The target is adenosylmethionine decarboxylase: MDTFGPHLTLDLNDCNPEKLSDFDLVFEVLDQLPDMIGMTKITQPYVFKYSGLVPEDKGITGFVVIAESHISIHTFQEKNYVFIDLFSCKHFDYEFAQQYLIDVFESKKPTVNVLMRGLDFPREVAEEATKNGKLVMPALAAE

The starting binder is a nanobody, numbered sequentially here rather than by an antibody scheme: EVQLVESGGGVVQPGGSLRLSCVASRIISSKSFYAWYRQTPGNQRDWLATILSSGKQFYADSVKGRFTVSRDNAKNTVYLQMNSLRPEDTALYYCRDVGNNYWGQGTLVTVSS

This is the structural model for those sequences.
């Protein structure tokens, strides 16, 4: 029984604040990354400036919807921090994706997690999968 | 308002090399991403390579180790150096300004004996 798909989360600390305040950069990342990992956008990116109740919480929030999932980015430019979510039901190279995102925002202290979602997601299984929710992708640890 | 013009395509034998150029009609922003794609008839465009504003490079598995993307901001030009070419590399090659979603007209590469 296969999982539904991987959810990559990045909490990127100590980023370049010029990158985190760059509206066009956030748009470019949301527009390009789906192509780079073999995903199909079903919307264009939506990107917004956000001003919180306190000035140090201002930043840029954006997302793009891909076929069965999404990518989201939330920057905190006064704190040199960005939160990124990349969820997909389709296999993708999350090591590649994480390195791309780290390099884009120039984080010196990244925290990265991959969670396999939908361990019990009902689907028609064409091939056997393990009962441990183990990925069946042939290059799980590969580049 | 950005126009991209690719050049350097042509006919080459297997194992050969070509260097594609992509010239932008205005100064390439130091903050912009550029990418190369290719397309065969009846198929979607395939991503090949991206170069970030920092100069960091990313490649599709199908071309890693054979192709190199680079940029020369002083010349408003992005390059794709293609080595060890194979018949399956035959395609129309496109340069893309990712942030503005502009595409060039394409330059044809044919790899045949």
């Amino acid at each position: 029984m296969d999982t539904f798909g991987p959810h990559l989360t990045l909490d990127l600390n100590d980023c370049n604040p010029e990158k985190l305040s760059d509206f066009d950069l956030v748009f470019e990342v949301l527009d390009q990354l789906p192509d780079m990992i073999g995903m199909t956008k079903i919307t264009q990116p939506y990107v917004f400036k956000y001003s919180g109740l306190v000035p140090e919480d201002k930043g840029i929030t954006g997302f793009v919807v891909i076929a069965e999932s999404h990518i989201s980015i939330h920057t905190f430019q006064e704190k040199n921090y960005v939160f990124i979510d990349l969820f997909s039901c389709k296999h993708f190279d999350y090591e590649f994706a994480q390195q791309y995102l780290i390099d884009v925002f120039e984080s010196k202290k990244p925290t990265v997690n991959v969670l396999m979602r939908g361990l019990d997601f009902p689907r028609e299984v064409a091939e056997e999968a393990t009962k441990n929710g183990k990925l069946v992708m042939p290059a799980l640890a590969a580049e | 308002e950005v126009q991209l013009v690719e050049s350097g395509g042509g006919v080459v034998q297997p194992g050969g090399s070509l260097r594609l150029s992509c010239v932008a009609s205005r100064i390439i922003s130091s903050k912009s991403f550029y990418a190369w794609y290719r397309q065969t008839p009846g198929n979607q465009r395939d991503w090949l390579a991206t170069i970030l504003s920092s100069g960091k490079q990313f490649y599709a598995d199908s071309v890693k180790g054979r192709f190199t993307v680079s940029r020369d901001n002083a010349k408003n030009t992005v390059y794709l150096q293609m080595n060890s070419l194979r018949p399956e590399d035959t395609a129309l090659y496109y340069c893309r300004d990712v942030g503005n979603n502009y595409w060039g007209q394409g330059t044809l590469v044919t790899v045949s004996s």

The site is mostly helical. The target offers acidic residues such as Glu28, Asp31, Asp35 and Asp103, alongside a hydrophobic patch of Met36, Phe96, Tyr100 and Val104. Every structure and binding effect below is computed rather than measured. Each mutant is built on the best design so far, the incumbent, and compared with it.

Problem: Is predicted binding stronger or weaker with F58Y?

Solution: Neither; it is about equal, so the starting design stays. The binder's Phe58, in CDR2, rests against the target's Met36, Phe96, Gln99, Tyr100 and Asp103. Tyrosine keeps the hydrophobic contacts, loses Gln99 and hydrogen-bonds to Asp103, apparently an even trade.

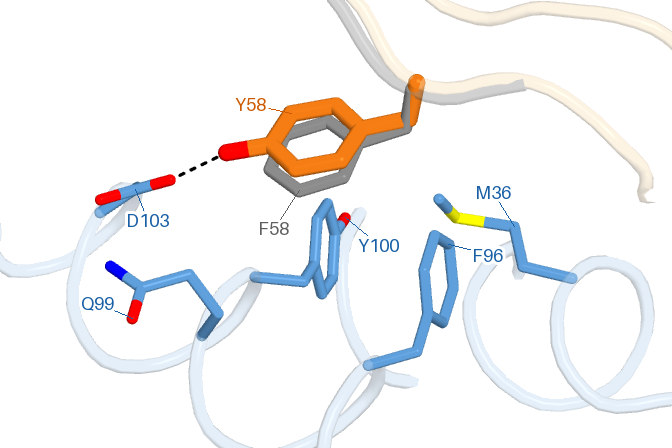
F58Y, with the old side chain gray, the new one orange, and target residues including Met36, Phe96 and Asp103 blue. Throughout, dashed lines are the polar contacts of just the one model drawn; the text counts only contacts that most of the models share.

Problem: Does F33N give better predicted affinity than the incumbent has?

Solution: Yes, better, and it becomes the incumbent. In CDR1, Phe33 touches the target's Leu25, Glu28, Val29, Tyr100 and Val104. Asparagine keeps only Glu28 but hydrogen-bonds to it, suggesting that this acid prefers a polar partner. The binder's Lys31 also gains a salt bridge to the target's Glu18.

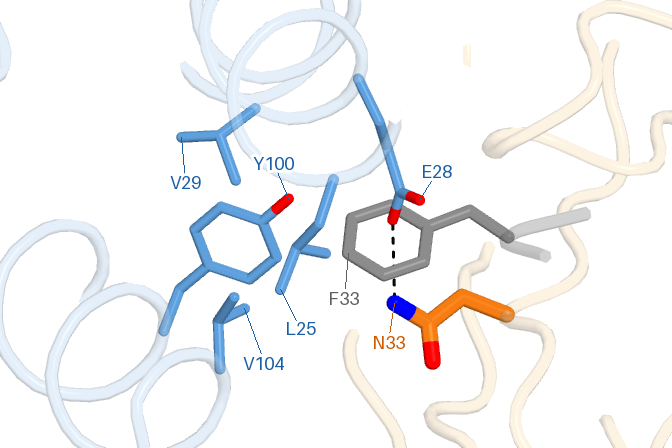
F33N beside the target's Leu25, Glu28, Val29, Tyr100 and Val104.

Problem: Is binding expected to get worse or better with K31Y?

Solution: Much worse, most likely. Tyrosine gives up the CDR1 salt bridge to the target's Glu18 and finds no lasting partner. The binder's Asn33 and Gly99 also lose their hydrogen bonds to the target's Glu28, so the damage may go beyond one charge pair.

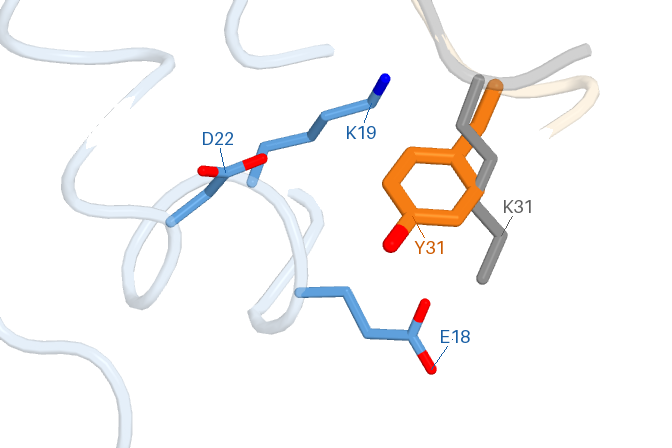
K31Y near the target's Glu18, Lys19 and Asp22.

Problem: Is the mutant with A35I and L52W predicted to bind less well than the incumbent?

Solution: Yes, far less well. Ala35 in CDR1 only grazes the target's Gln32, while Leu52 in CDR2 lies against its Asp103 and Val104. With both enlarged, no reliable binding arrangement emerges. Crowding is plausible, but neither change can be singled out.

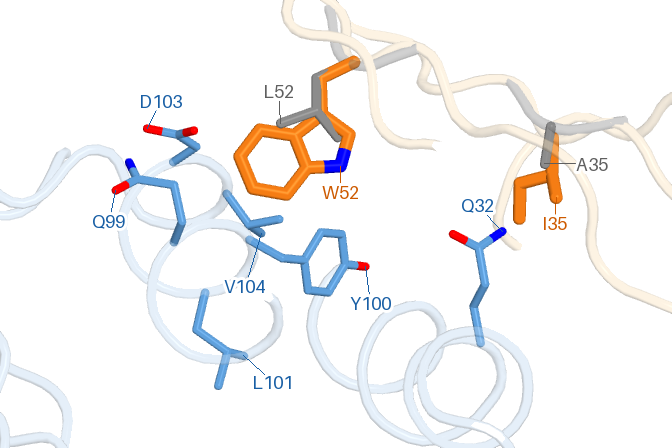
A35I and L52W overlaid on the earlier pose, near the target's Gln32, Asp103 and Val104.

Problem: Which word fits modelled binding with L52M and Y59D, stronger or weaker?

Solution: Weaker. In CDR2, Met52 keeps leucine's contacts, and position 59 just brushes the target's Phe96 either way. Hydrogen bonds disappear elsewhere, from the binder's Ser53 and Gly99 to the target's Lys19 and Glu28, respectively. The contacts don't reveal which change is responsible.

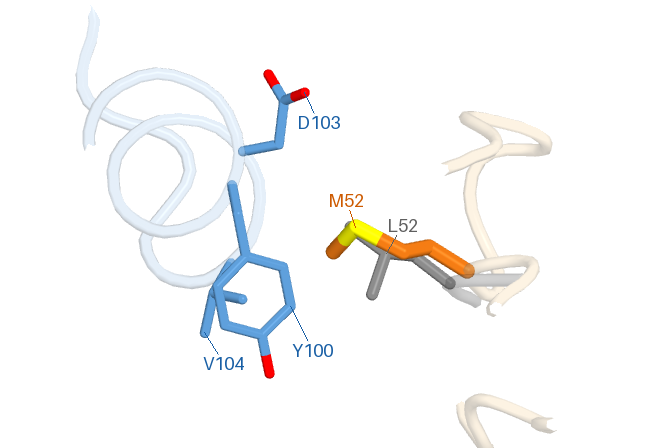
L52M beside the target's Tyr100, Asp103 and Val104.

Problem: Does K56S improve on the incumbent's predicted affinity?

Solution: No, affinity is about equal, and Lys56 stays. This CDR2 lysine forms a salt bridge with the target's Asp103. Serine offers the same acid a hydrogen bond, which seems to serve as well.

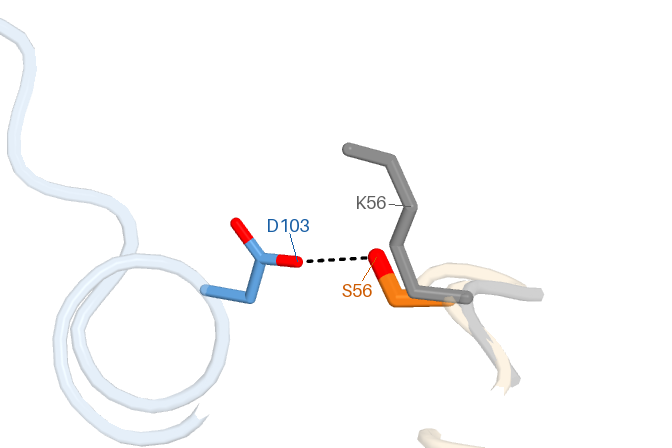
K56S beside the target's Asp103.

Problem: Does computed binding get worse or better with L52F?

Solution: Much worse. Replacing the CDR2 leucine with a ring leaves no dependable model of the complex. The space beside the target's Asp103 and Val104 may not accommodate a rigid aromatic group.

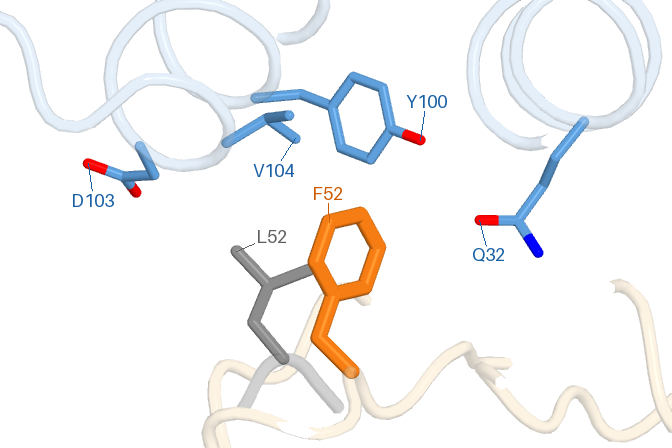
L52F with the target's Gln32, Tyr100, Asp103 and Val104.

Problem: Is the L52N mutant expected to bind less well than the incumbent?

Solution: Yes, far less well, again with no convincing placement on the target. Asparagine is close to leucine in size but polar, so greasy contact with the target's Val104 probably matters as well as fit.

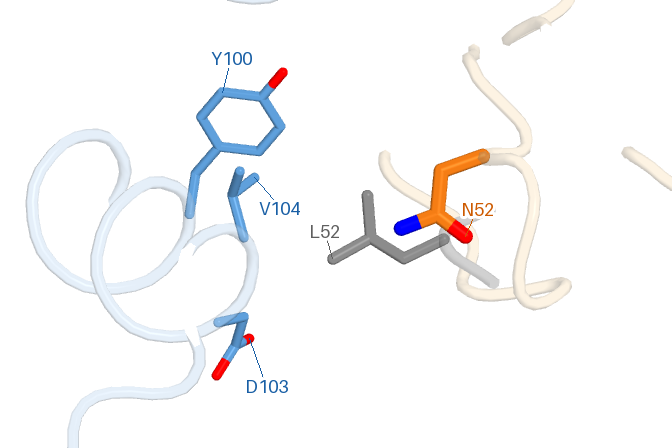
L52N with the target's Tyr100, Asp103 and Val104.

Problem: Stronger or weaker: what is the binding prediction for N33K with G99E?

Solution: Far weaker. In the incumbent, Asn33 in CDR1 and the backbone of Gly99 in CDR3 both hydrogen-bond to the target's Glu28. The mutant cannot be placed with confidence. Lysine may be too long, or glutamate may be repelled by nearby target acids.

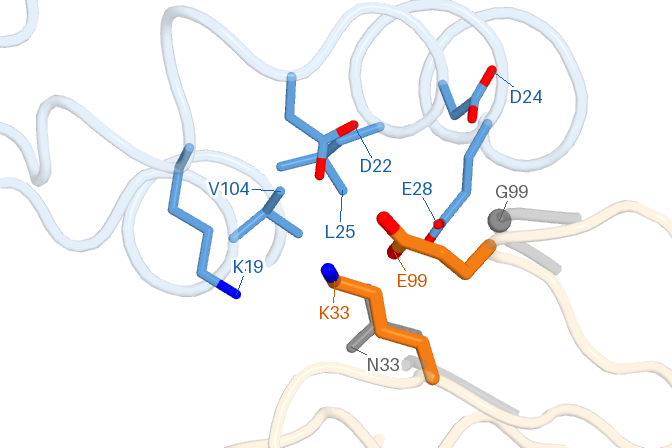
N33K and G99E overlaid on the earlier pose, near the target's Asp22, Asp24 and Glu28.

Problem: Do S53D and G99R together give better predicted affinity?

Solution: Yes, better, and both carry forward. In CDR2, Asp53 turns a hydrogen bond with the target's Lys19 into a salt bridge, though it sits near the like-charged Glu106. In CDR3, Arg99 trades glycine's backbone bond for salt bridges to the target's Asp22 and Asp24. Elsewhere, the binder's Arg96 regains a bridge to the target's Asp35 that went with F33N, while Lys31 loses its own. Charge matching probably helps, though the credit can't be divided.

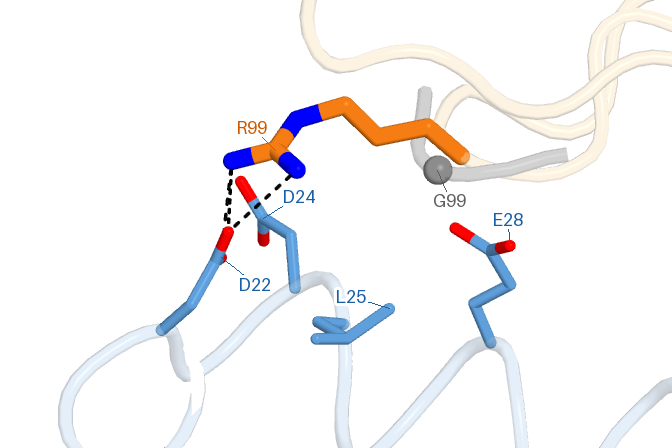
G99R with the target's Asp22, Asp24, Leu25 and Glu28.

Problem: Should we expect worse or better binding from F58L?

Solution: Much worse, most likely. Leucine in this CDR2 position still reaches the target's Met36, Phe96 and Tyr100 but misses Gln99 and Asp103. A broad ring seems to cover the patch better.

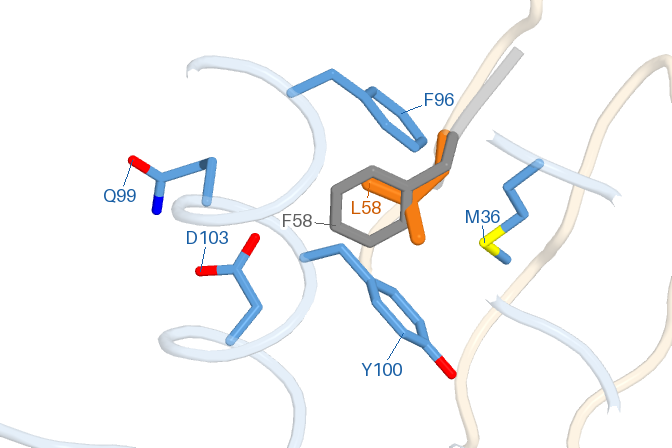
F58L with the target's Met36, Phe96, Gln99, Tyr100 and Asp103.

Problem: Does the T50P mutant bind less well in the model?

Solution: Yes, less well. Thr50 in CDR2 hydrogen-bonds to the target's Gln32, whereas proline leans on Met36. The binder's framework Tyr37 also lets go of the target's Asp35, and Phe58 of its Met36, hinting that proline disturbs its surroundings.

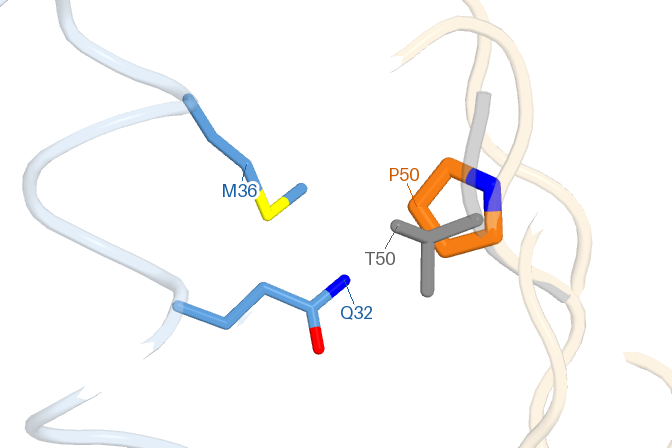
T50P beside the target's Gln32 and Met36.

Problem: Is predicted binding with F58I stronger or weaker?

Solution: Far weaker. Of the ring's target partners, isoleucine keeps only Phe96 and Tyr100, and the binder's framework Trp47 loses touch with the target's Asp35. Hydrophobicity alone again looks insufficient here.

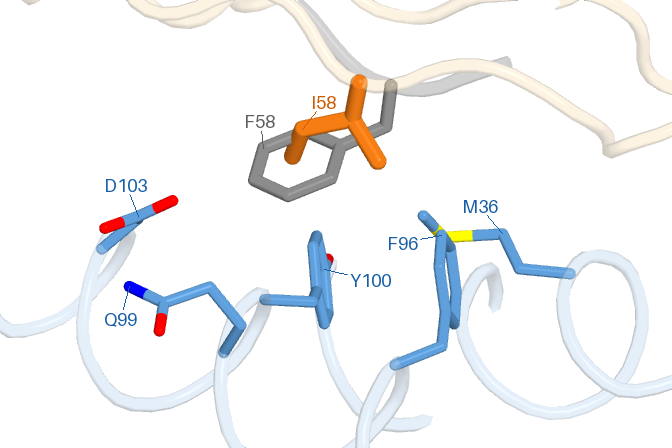
F58I with the target's Met36, Phe96, Gln99, Tyr100 and Asp103.

Problem: Does pairing K56S with V98L give better computed affinity than the incumbent has?

Solution: Yes, better, and both changes are kept. Lys56 by now merely touches the target's Asp103, and serine adds a hydrogen bond. In CDR3, Leu98 meets the target's Glu28 and Gln32 as valine does, perhaps more snugly, and the binder's Tyr37 gains a hydrogen bond to Gln32. K56S alone is neutral in an earlier incumbent, but the different background leaves the credit uncertain.

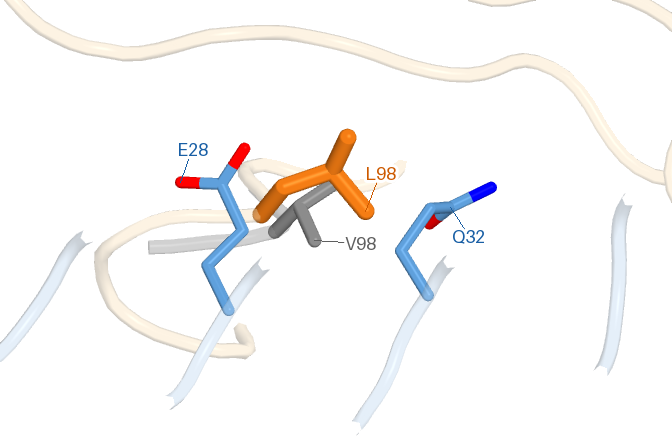
V98L beside the target's Glu28 and Gln32.

Problem: Does predicted binding get worse or better with S56G and R99M?

Solution: Worse. Gly56 has no side chain to hold the target's Asp103. Met99 gives up the salt bridges to the target's Asp22 and Asp24 and only skims Glu28. Either loss could explain the result.

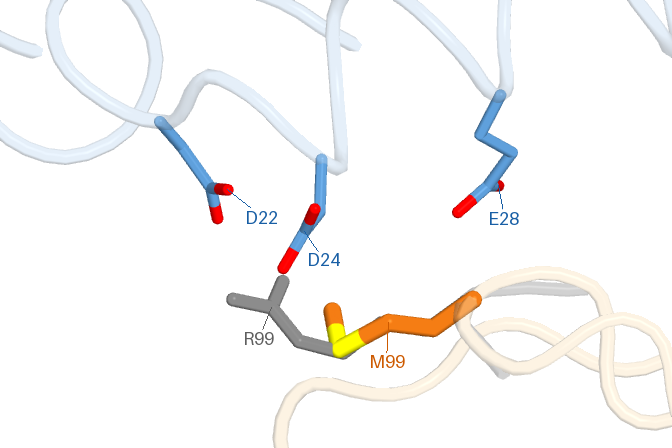
R99M with the target's Asp22, Asp24 and Glu28.

Problem: Is the mutant with L52Y and L98V expected to bind less well than the incumbent?

Solution: Yes, far less well. The binder shifts: Tyr52 meets the target's Glu106 instead of Asp103 and Val104, while Val98 moves onto its Tyr100, Asp103 and Val104. The binder's Arg99 gains a salt bridge to the target's Glu28, but Asn33 no longer nestles against that acid and Ser56 loses Asp103. Earlier mutants cast suspicion on position 52, though this pair doesn't isolate it.

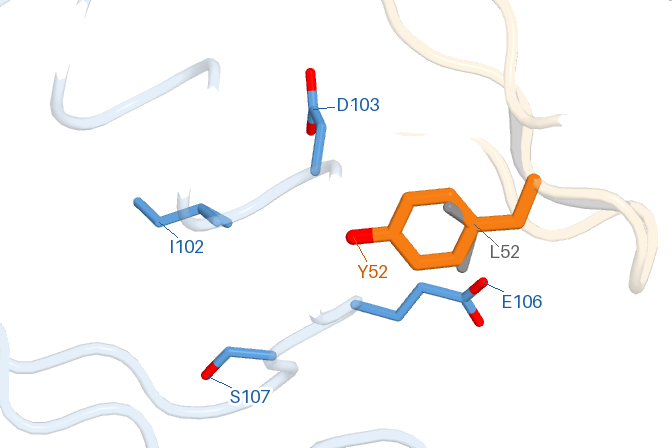
L52Y, with the old binder overlaid on the new pose, near the target's Ile102, Asp103, Glu106 and Ser107.

The best design carries F33N, S53D, K56S, V98L and G99R, and is predicted to bind far better than the start, with a confidently modelled interface: EVQLVESGGGVVQPGGSLRLSCVASRIISSKSNYAWYRQTPGNQRDWLATILDSGSQFYADSVKGRFTVSRDNAKNTVYLQMNSLRPEDTALYYCRDLRNNYWGQGTLVTVSS

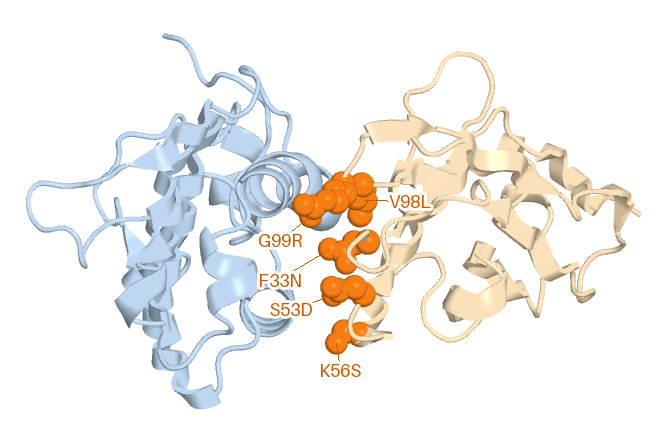
The final complex, with the target pale blue, the binder pale orange and the changed side chains as orange spheres.

So what does this target want? The predictions favor an aromatic ring at binder position 58, over the target's Met36, Phe96 and Tyr100, and leucine at 52, against its Asp103 and Val104. The binder's Trp47 and Leu98 add further packing.

Around that core, they favor hydrogen bonds from the binder's Asn33 to Glu28, Thr50 to Gln32, Tyr37 to Gln32 and Asp35, and Ser56 to Asp103. Opposite charges complete the interface, with the binder's Asp53 facing Lys19, Arg96 facing Asp31, and Arg99 facing Asp22 and Asp24.

In the binder, the predictions argue against aromatic or polar replacements for Leu52, branched aliphatic side chains at 58, proline at 50 and tyrosine at 31. Less certainly, since those changes come in pairs, they also discourage an acid at 99 or giving up its arginine.